# Fitting a minibinder to a UPF0102 protein

The binder covers a surface of strands, loops and flanking helices on UPF0102 protein SAMN05421771_0962, where aromatic side chains lie among charged residues and exposed backbone. All structures and binding effects here are computed estimates that await experimental confirmation.

Target sequence: MIPWPVQEWGIRRLDALAARFGRPTGLPAHLETGLRGEREAFFYLRRVGDTVVARRWTSAKVRGDVDLIAWSGQTLCFVEVKARTARDPFTAESAVDRSKREQLRRLVNVYLKAFEEPARDRIEVRFDVLSVYLLPGGPEFERLEGAFGWYERSNRS

Starting minibinder, 89 residues: PVLPLPMETYKFYTGVVLYEQMIKEGADPKNIEENKKHLEEIYKVFGKEFDELEKSLKEFLKDPDISKKERKHYQRIYDALMEIMEGNQ

In silico complex, binder last:
Amino acid sequence: MIPWPVQEWGIRRLDALAARFGRPTGLPAHLETGLRGEREAFFYLRRVGDTVVARRWTSAKVRGDVDLIAWSGQTLCFVEVKARTARDPFTAESAVDRSKREQLRRLVNVYLKAFEEPARDRIEVRFDVLSVYLLPGGPEFERLEGAFGWYERSNRS
Amino acid sequence: PVLPLPMETYKFYTGVVLYEQMIKEGADPKNIEENKKHLEEIYKVFGKEFDELEKSLKEFLKDPDISKKERKHYQRIYDALMEIMEGNQ
């Protein structure tokens, strides 16, 4: 059995090497910012002890993707990454519009159908927003756990 | 019947399920390959947990009480897991 601290260190080193040897894309600056942000978010989640189990997960049944899917303790988190080049005053919830929230809810419902009951009932799900600030001094992170739930706040939809 | 897995092994099982689902649904090949490589890197560090998962799935597939539909489902997941563990180095 490999001790847990050694296992965690190994994963973080592998993730760091993969990120360091990433290739230039030639994409427009805002798309490169998004890709760098997702890479930094992936490394951050690993550093704080989450188990990332999927990246850019998609389904043919629903348009869009989930940026990162990770276990935070016993909670399965569906993480939307928002990369920025400067801090701003807006909340993480306001950075994910209603259309995207509904899309993520549909994707998670598709995901959960891949599991047989009763295992499905045992999966606690959370929707998180992770802001990545790509600053000159290095990346900074703000994670809003449970940024939104299964329903819009109006509860009349 | 329910596939019995410890929580730490179950976390990696969820990754394999997500990967298999992307293949089954014909997701973008670049996303499939990215997630395959990710799981292969995890396997290099958490080999014991992946071995436990393989063993548990193999034994579960021998259970006569699972339906034909369930058997096909878990067989696809087992095949995906073996692809990760055997590697396409």

Each trial makes substitutions in the working design, the best binder so far, and is compared with it.

## F46L

Problem: Up, down or flat: predicted binding after F46L?

Solution: Flat. Binder loop residue Phe46 rests against target Trp4, whereas leucine finds no steady partner. That aromatic contact appears dispensable, but the working design stays unchanged.

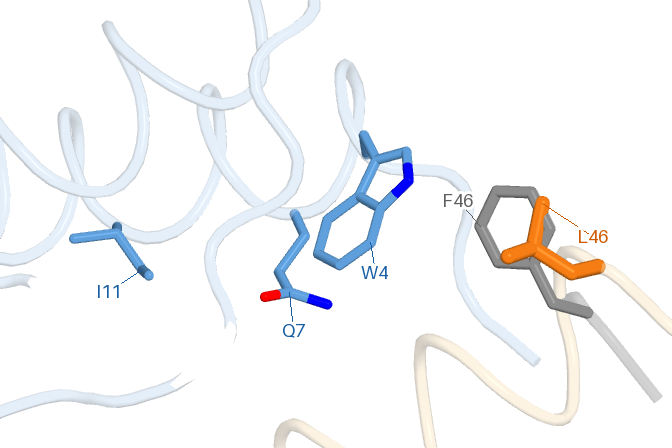
F46L, with the old side chain gray, the new one orange, and target Trp4, Gln7 and Ile11 blue. The close-ups each come from a single predicted structure, whose polar contacts are dashed; some don't hold up in repeat predictions, and the text doesn't count them.

## G15F

Problem: Is G15F predicted to be affinity-enhancing, affinity-reducing or neutral?

Solution: Strongly affinity-reducing. Gly15, in binder helix 1, just grazes target Val53, and with phenylalanine the binder cannot be placed reliably. There is probably no room for a ring, and glycine stays.

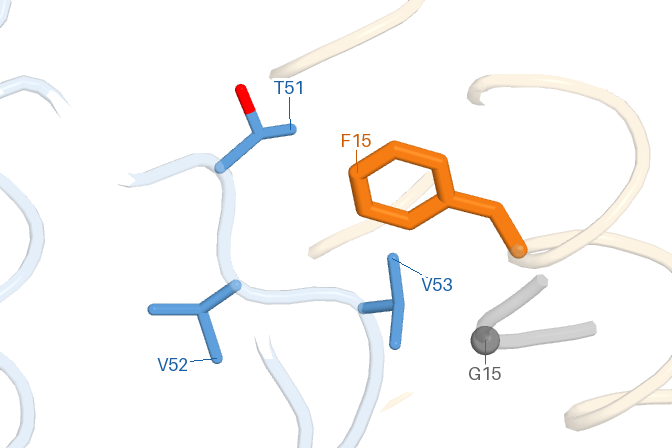
G15F beside target Thr51, Val52 and Val53.

## N31F

Problem: Does N31F weaken predicted binding?

Solution: No, it looks unaffected. Asn31, in binder helix 2, hydrogen-bonds to the backbone of target Arg56. Phenylalanine packs against that residue instead, perhaps an even trade, and is not adopted.

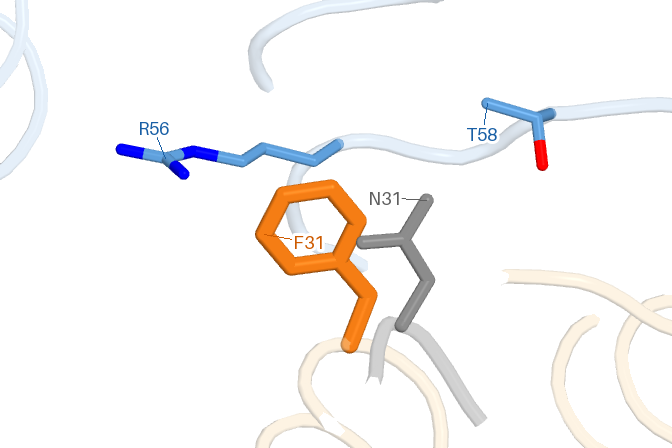
N31F with target Arg56 and Thr58.

## Y10Q

Problem: Before Y10Q goes on the order sheet, is it expected to hurt binding?

Solution: No, it is essentially neutral. Tyr10, in binder helix 1, leans on target Trp71. Glutamine gives up that contact, suggesting it contributes little. The working design keeps tyrosine.

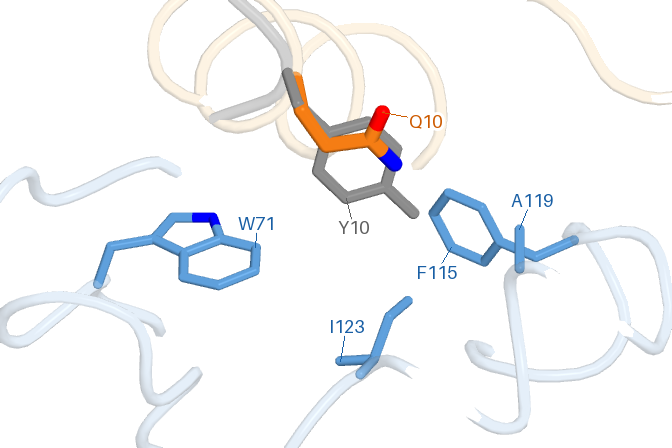
Y10Q near target Trp71, Phe115 and Ile123.

## T14Q+E25S

Problem: Does T14Q+E25S improve or worsen modelled binding?

Solution: It worsens it greatly. In binder helix 1, Thr14 hydrogen-bonds to target Trp71 and packs against Trp71 and Phe115, while binder Glu25 bonds to target Ser59 and the Ala60 backbone. The variant has no dependable pose and is dropped, with neither substitution isolated as the cause.

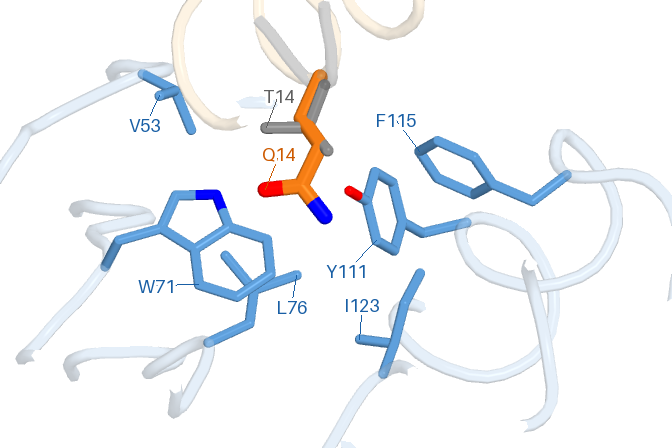
T14Q laid onto the earlier pose, among target Trp71, Tyr111 and Phe115.

## H73Y

Problem: In which direction does H73Y shift predicted affinity?

Solution: Upward. His73, in binder helix 4, scarcely reaches target Ala114. Tyrosine hydrogen-bonds to that residue's backbone and packs against target Ala114 and Glu116, so its extra length probably bridges a gap. H73Y joins the working design.

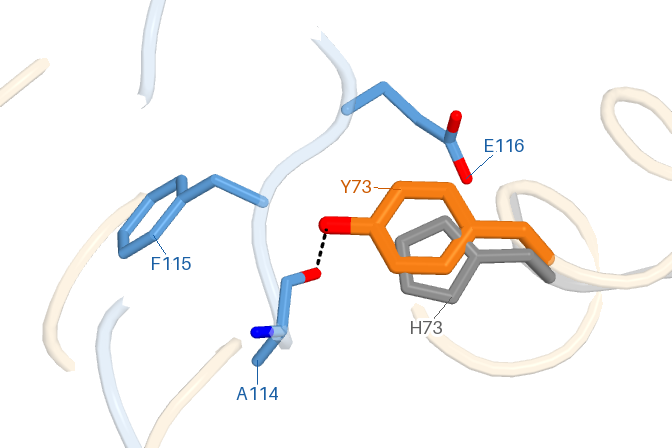
H73Y with target Ala114, Phe115 and Glu116.

## K11S

Problem: Up, down or flat: computed binding after K11S?

Solution: Far down. Lys11, in binder helix 1, lies along target Thr51 and Trp71 and hydrogen-bonds to the Gly73 backbone. Serine is probably too short for either job, and no convincing complex emerges. Lysine stays.

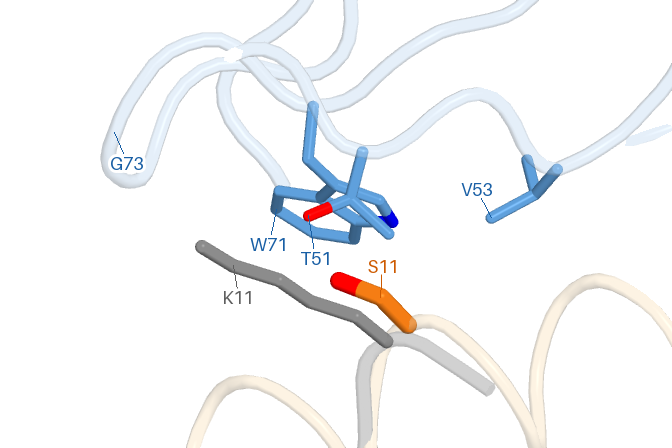
K11S laid onto the earlier pose, near target Thr51, Trp71 and Gly73.

## L18Y

Problem: Would you classify L18Y as affinity-enhancing, affinity-reducing or neutral?

Solution: Sharply affinity-reducing, by prediction. Leu18, in binder helix 1, nestles against target Trp57, Ile69 and Tyr111. Tyrosine leaves the binder's placement uncertain, perhaps because its larger, polar-tipped ring fits this hydrophobic patch poorly. It is set aside.

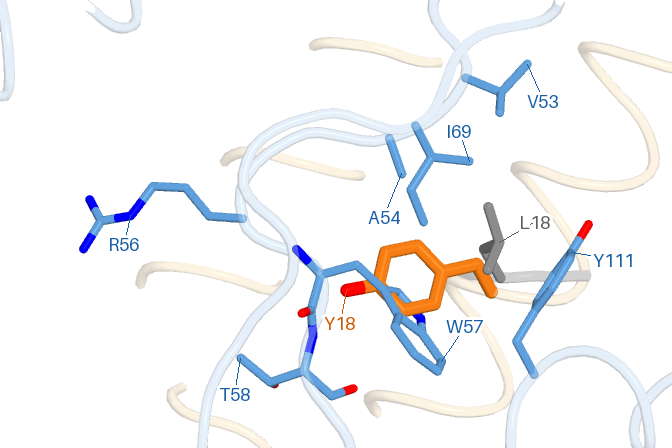
L18Y laid onto the earlier pose, among target Trp57, Ile69 and Tyr111.

## G15S

Problem: Is G15S expected to weaken binding?

Solution: Yes, severely. Binder Gly15 sits close to target Val53, and even serine there yields no reliable pose. Together with G15F, this suggests that helix 1 approaches too closely to admit a side chain. Glycine remains.

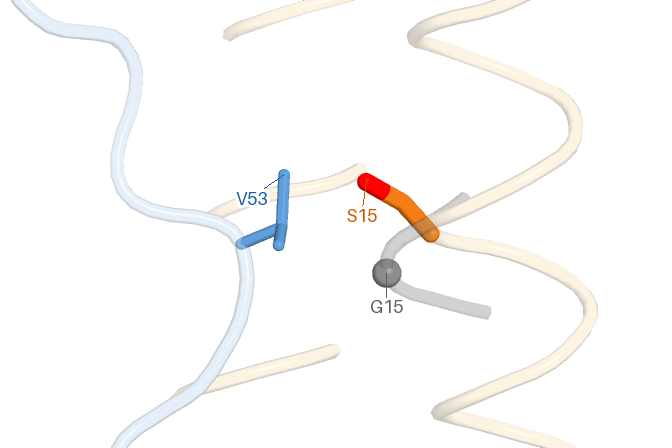
G15S beside target Val53.

## E70Q

Problem: Before ordering E70Q, should we expect binding to suffer?

Solution: No, it is predicted to help. Neither side chain at this helix 4 position touches the target steadily. However, binder Glu70 lies near target Glu116 in the starting model, so removing its charge may ease repulsion. Binder Gln21 and Tyr73 also gain packing against target Ala114 and Phe115, respectively. E70Q is carried forward.

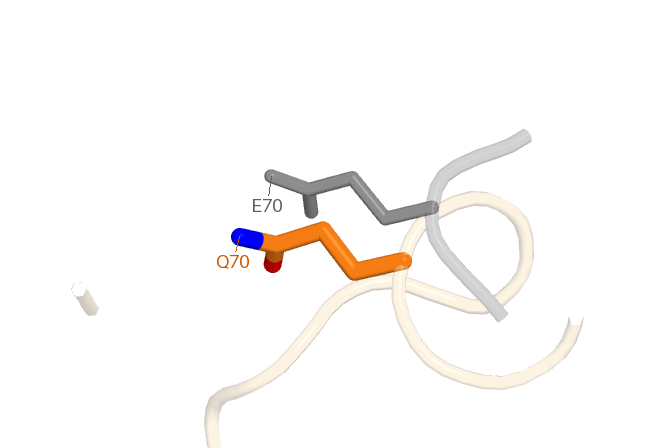
E70Q, with no target residue close enough to draw.

## T14I+E34W

Problem: Can you tell whether T14I+E34W improves or worsens predicted binding?

Solution: It worsens it. Binder Ile14 packs among the target's aromatic rings but lacks threonine's hydrogen bond to target Trp71. In binder helix 2, Trp34 trades glutamate's salt bridge with target Arg56 for packing against target Phe42 and Arg55. Either polar loss could be responsible, and neither substitution is kept.

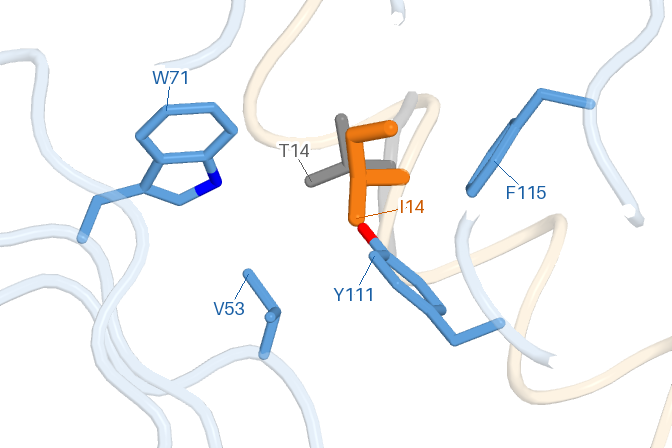
T14I among target Val53, Trp71, Tyr111 and Phe115.

## M7S

Problem: Which way does M7S move computed affinity?

Solution: Downward. Met7, in binder helix 1, packs against target Trp71 and Gln74, while serine only brushes Gln74. The long nonpolar chain seems to supply useful coverage, and it stays.

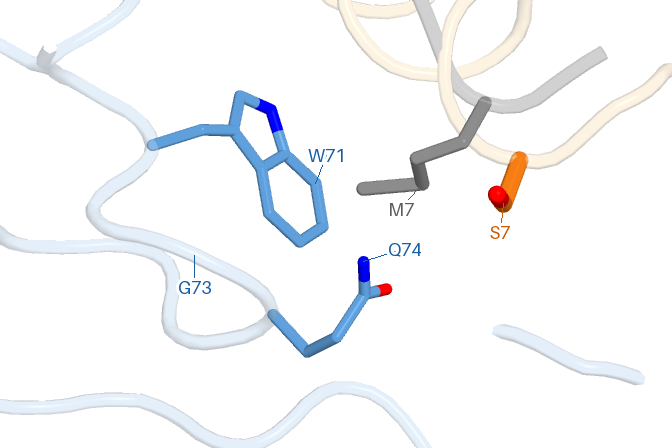
M7S with target Trp71, Gly73 and Gln74.

## L18Y+H38Y

Problem: Up, down or flat: modelled binding after L18Y+H38Y?

Solution: Steeply down. Binder Tyr18 keeps leucine's partners, adding packing against target Ala54 and hydrogen bonds to target Trp57. In binder helix 2, Tyr38 preserves histidine's contacts with target Phe42, Val52, Val53 and Arg55. These contacts do not explain the loss, though L18Y alone also fares badly. The pair is discarded.

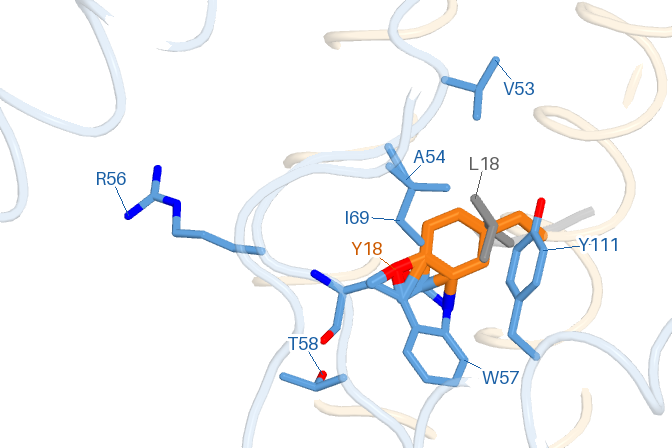
L18Y with target Ala54, Trp57, Ile69 and Tyr111.

## N35F

Problem: Is N35F computed to enhance affinity, reduce it or be neutral?

Solution: It reduces it greatly. Asn35, in binder helix 2, hydrogen-bonds to the backbone of target Arg55. A phenylalanine side chain cannot make that bond and may crowd the strand. No trustworthy pose results, and asparagine stays.

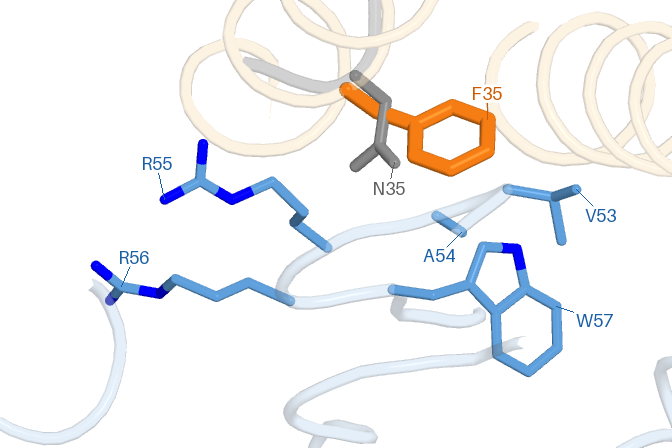
N35F laid onto the earlier pose, beside target Ala54, Arg55 and Arg56.

## L18G+A27S

Problem: Does L18G+A27S weaken predicted binding?

Solution: No, it strengthens it. Binder Gly18 sheds leucine's packing but makes a backbone hydrogen bond to target Trp57. In a binder loop, Ala27 only skims target Thr58, whereas Ser27 bonds to the target's Ala60 backbone. Binder Gln21 now packs against target Trp57, and binder Tyr74 bonds to target Glu116. The binder may seat more snugly, but credit cannot be divided between the substitutions. Both enter the working design.

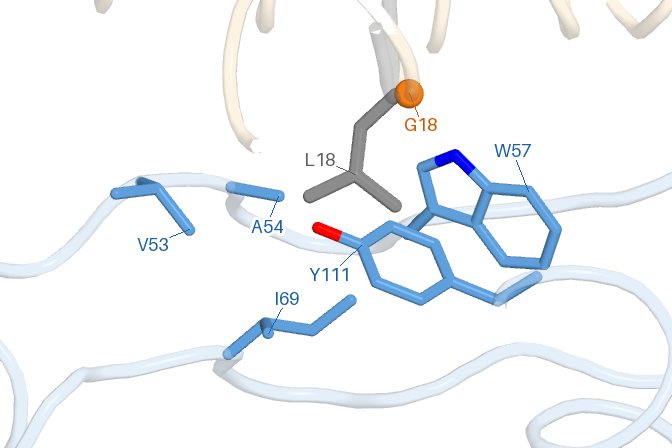
L18G among target Trp57, Ile69 and Tyr111.

## M22Y

Problem: Before M22Y goes on the order sheet, does it hurt modelled binding?

Solution: Yes, badly. Met22, in binder helix 1, rests on target Trp57 and Thr58, whereas tyrosine merely grazes target Arg55. The bond from binder Gly18 to target Trp57 also disappears, suggesting that the rigid ring unseats the helix. Methionine is retained.

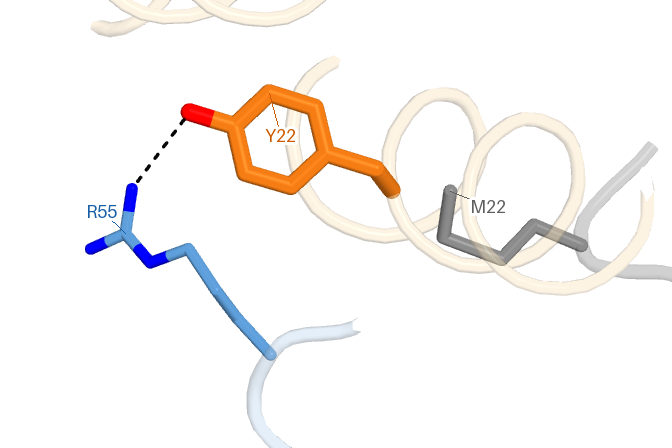
M22Y near target Arg55, with the old binder laid onto the new pose.

## T14K+G15F

Problem: Is T14K+G15F expected to improve or worsen binding?

Solution: To worsen it greatly. Replacing binder Thr14 with lysine brings a charge toward target Trp71 and Phe115, while phenylalanine probably crowds target Val53. The pose is unreliable and the pair is dropped. Since G15F is very damaging alone, lysine's share is unknown.

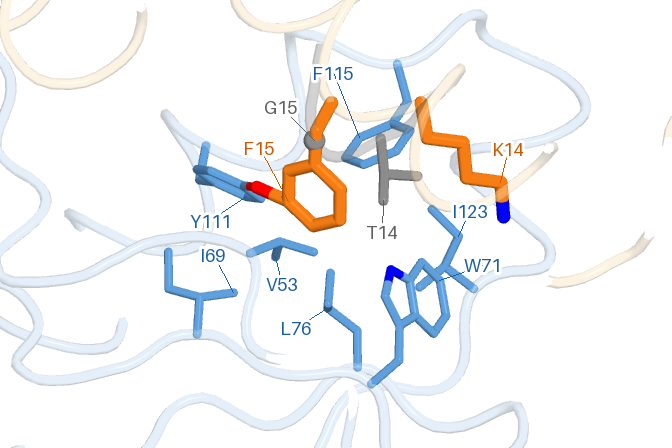
T14K+G15F with target Val53, Trp71, Tyr111 and Phe115.

## Y10M+E25F

Problem: In which direction does Y10M+E25F shift predicted affinity?

Solution: Neither; it is likely unchanged. Binder Met10 still touches target Trp71, exchanging target Ile123 for Ala119 and Arg122. Binder Phe25 keeps packing against target Lys61 but loses glutamate's salt bridge and hydrogen bonds. New contacts, including binder Val2 against target Pro118, may compensate. The pair is not adopted.

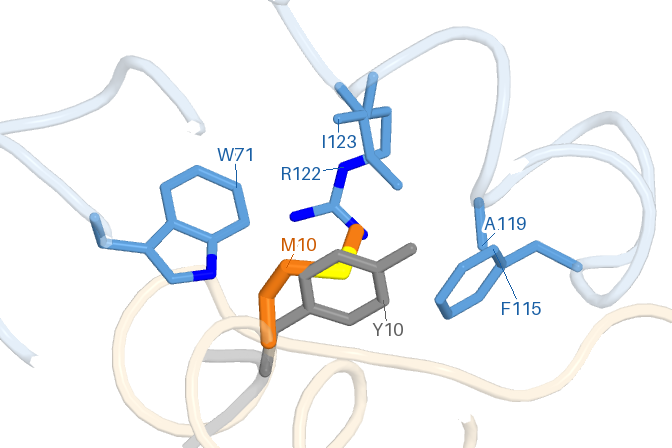
Y10M with target Trp71, Ala119, Arg122 and Ile123.

## The resulting design

The best design carries L18G+A27S+E70Q+H73Y. Its modelled interface is confident, and its predicted binding is far better than the start's.

Final sequence: PVLPLPMETYKFYTGVVGYEQMIKEGSDPKNIEENKKHLEEIYKVFGKEFDELEKSLKEFLKDPDISKKQRKYYQRIYDALMEIMEGNQ

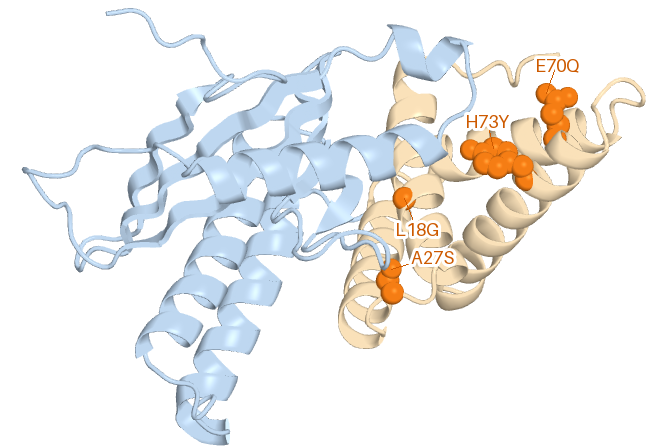
The final complex, with the target pale blue, the binder pale orange and side chains that differ from the start as orange spheres.

## What this target wants

The predictions favor a close-fitting helix 1, with long side chains at binder Met7 and Lys11 and a small hydrogen-bonding Thr14 gathered around target Trp71. They prefer glycine at binder position 15, flexible methionine at 22, and Gly18 together with Ser27.

Hydrogen bonds to the target's backbone recur, from binder Lys11, Ser27, Asn35, His38 and the far-reaching Tyr73. Neutral glutamine is favored over glutamate at binder position 70, while positions 10, 31 and 46 tolerate the substitutions tried.

On the binder, the predictions argue against side chains at 15, aromatic rings at 18, 22 or 35, shortening 7 or 11 to serine, and making 14 and 34 hydrophobic together.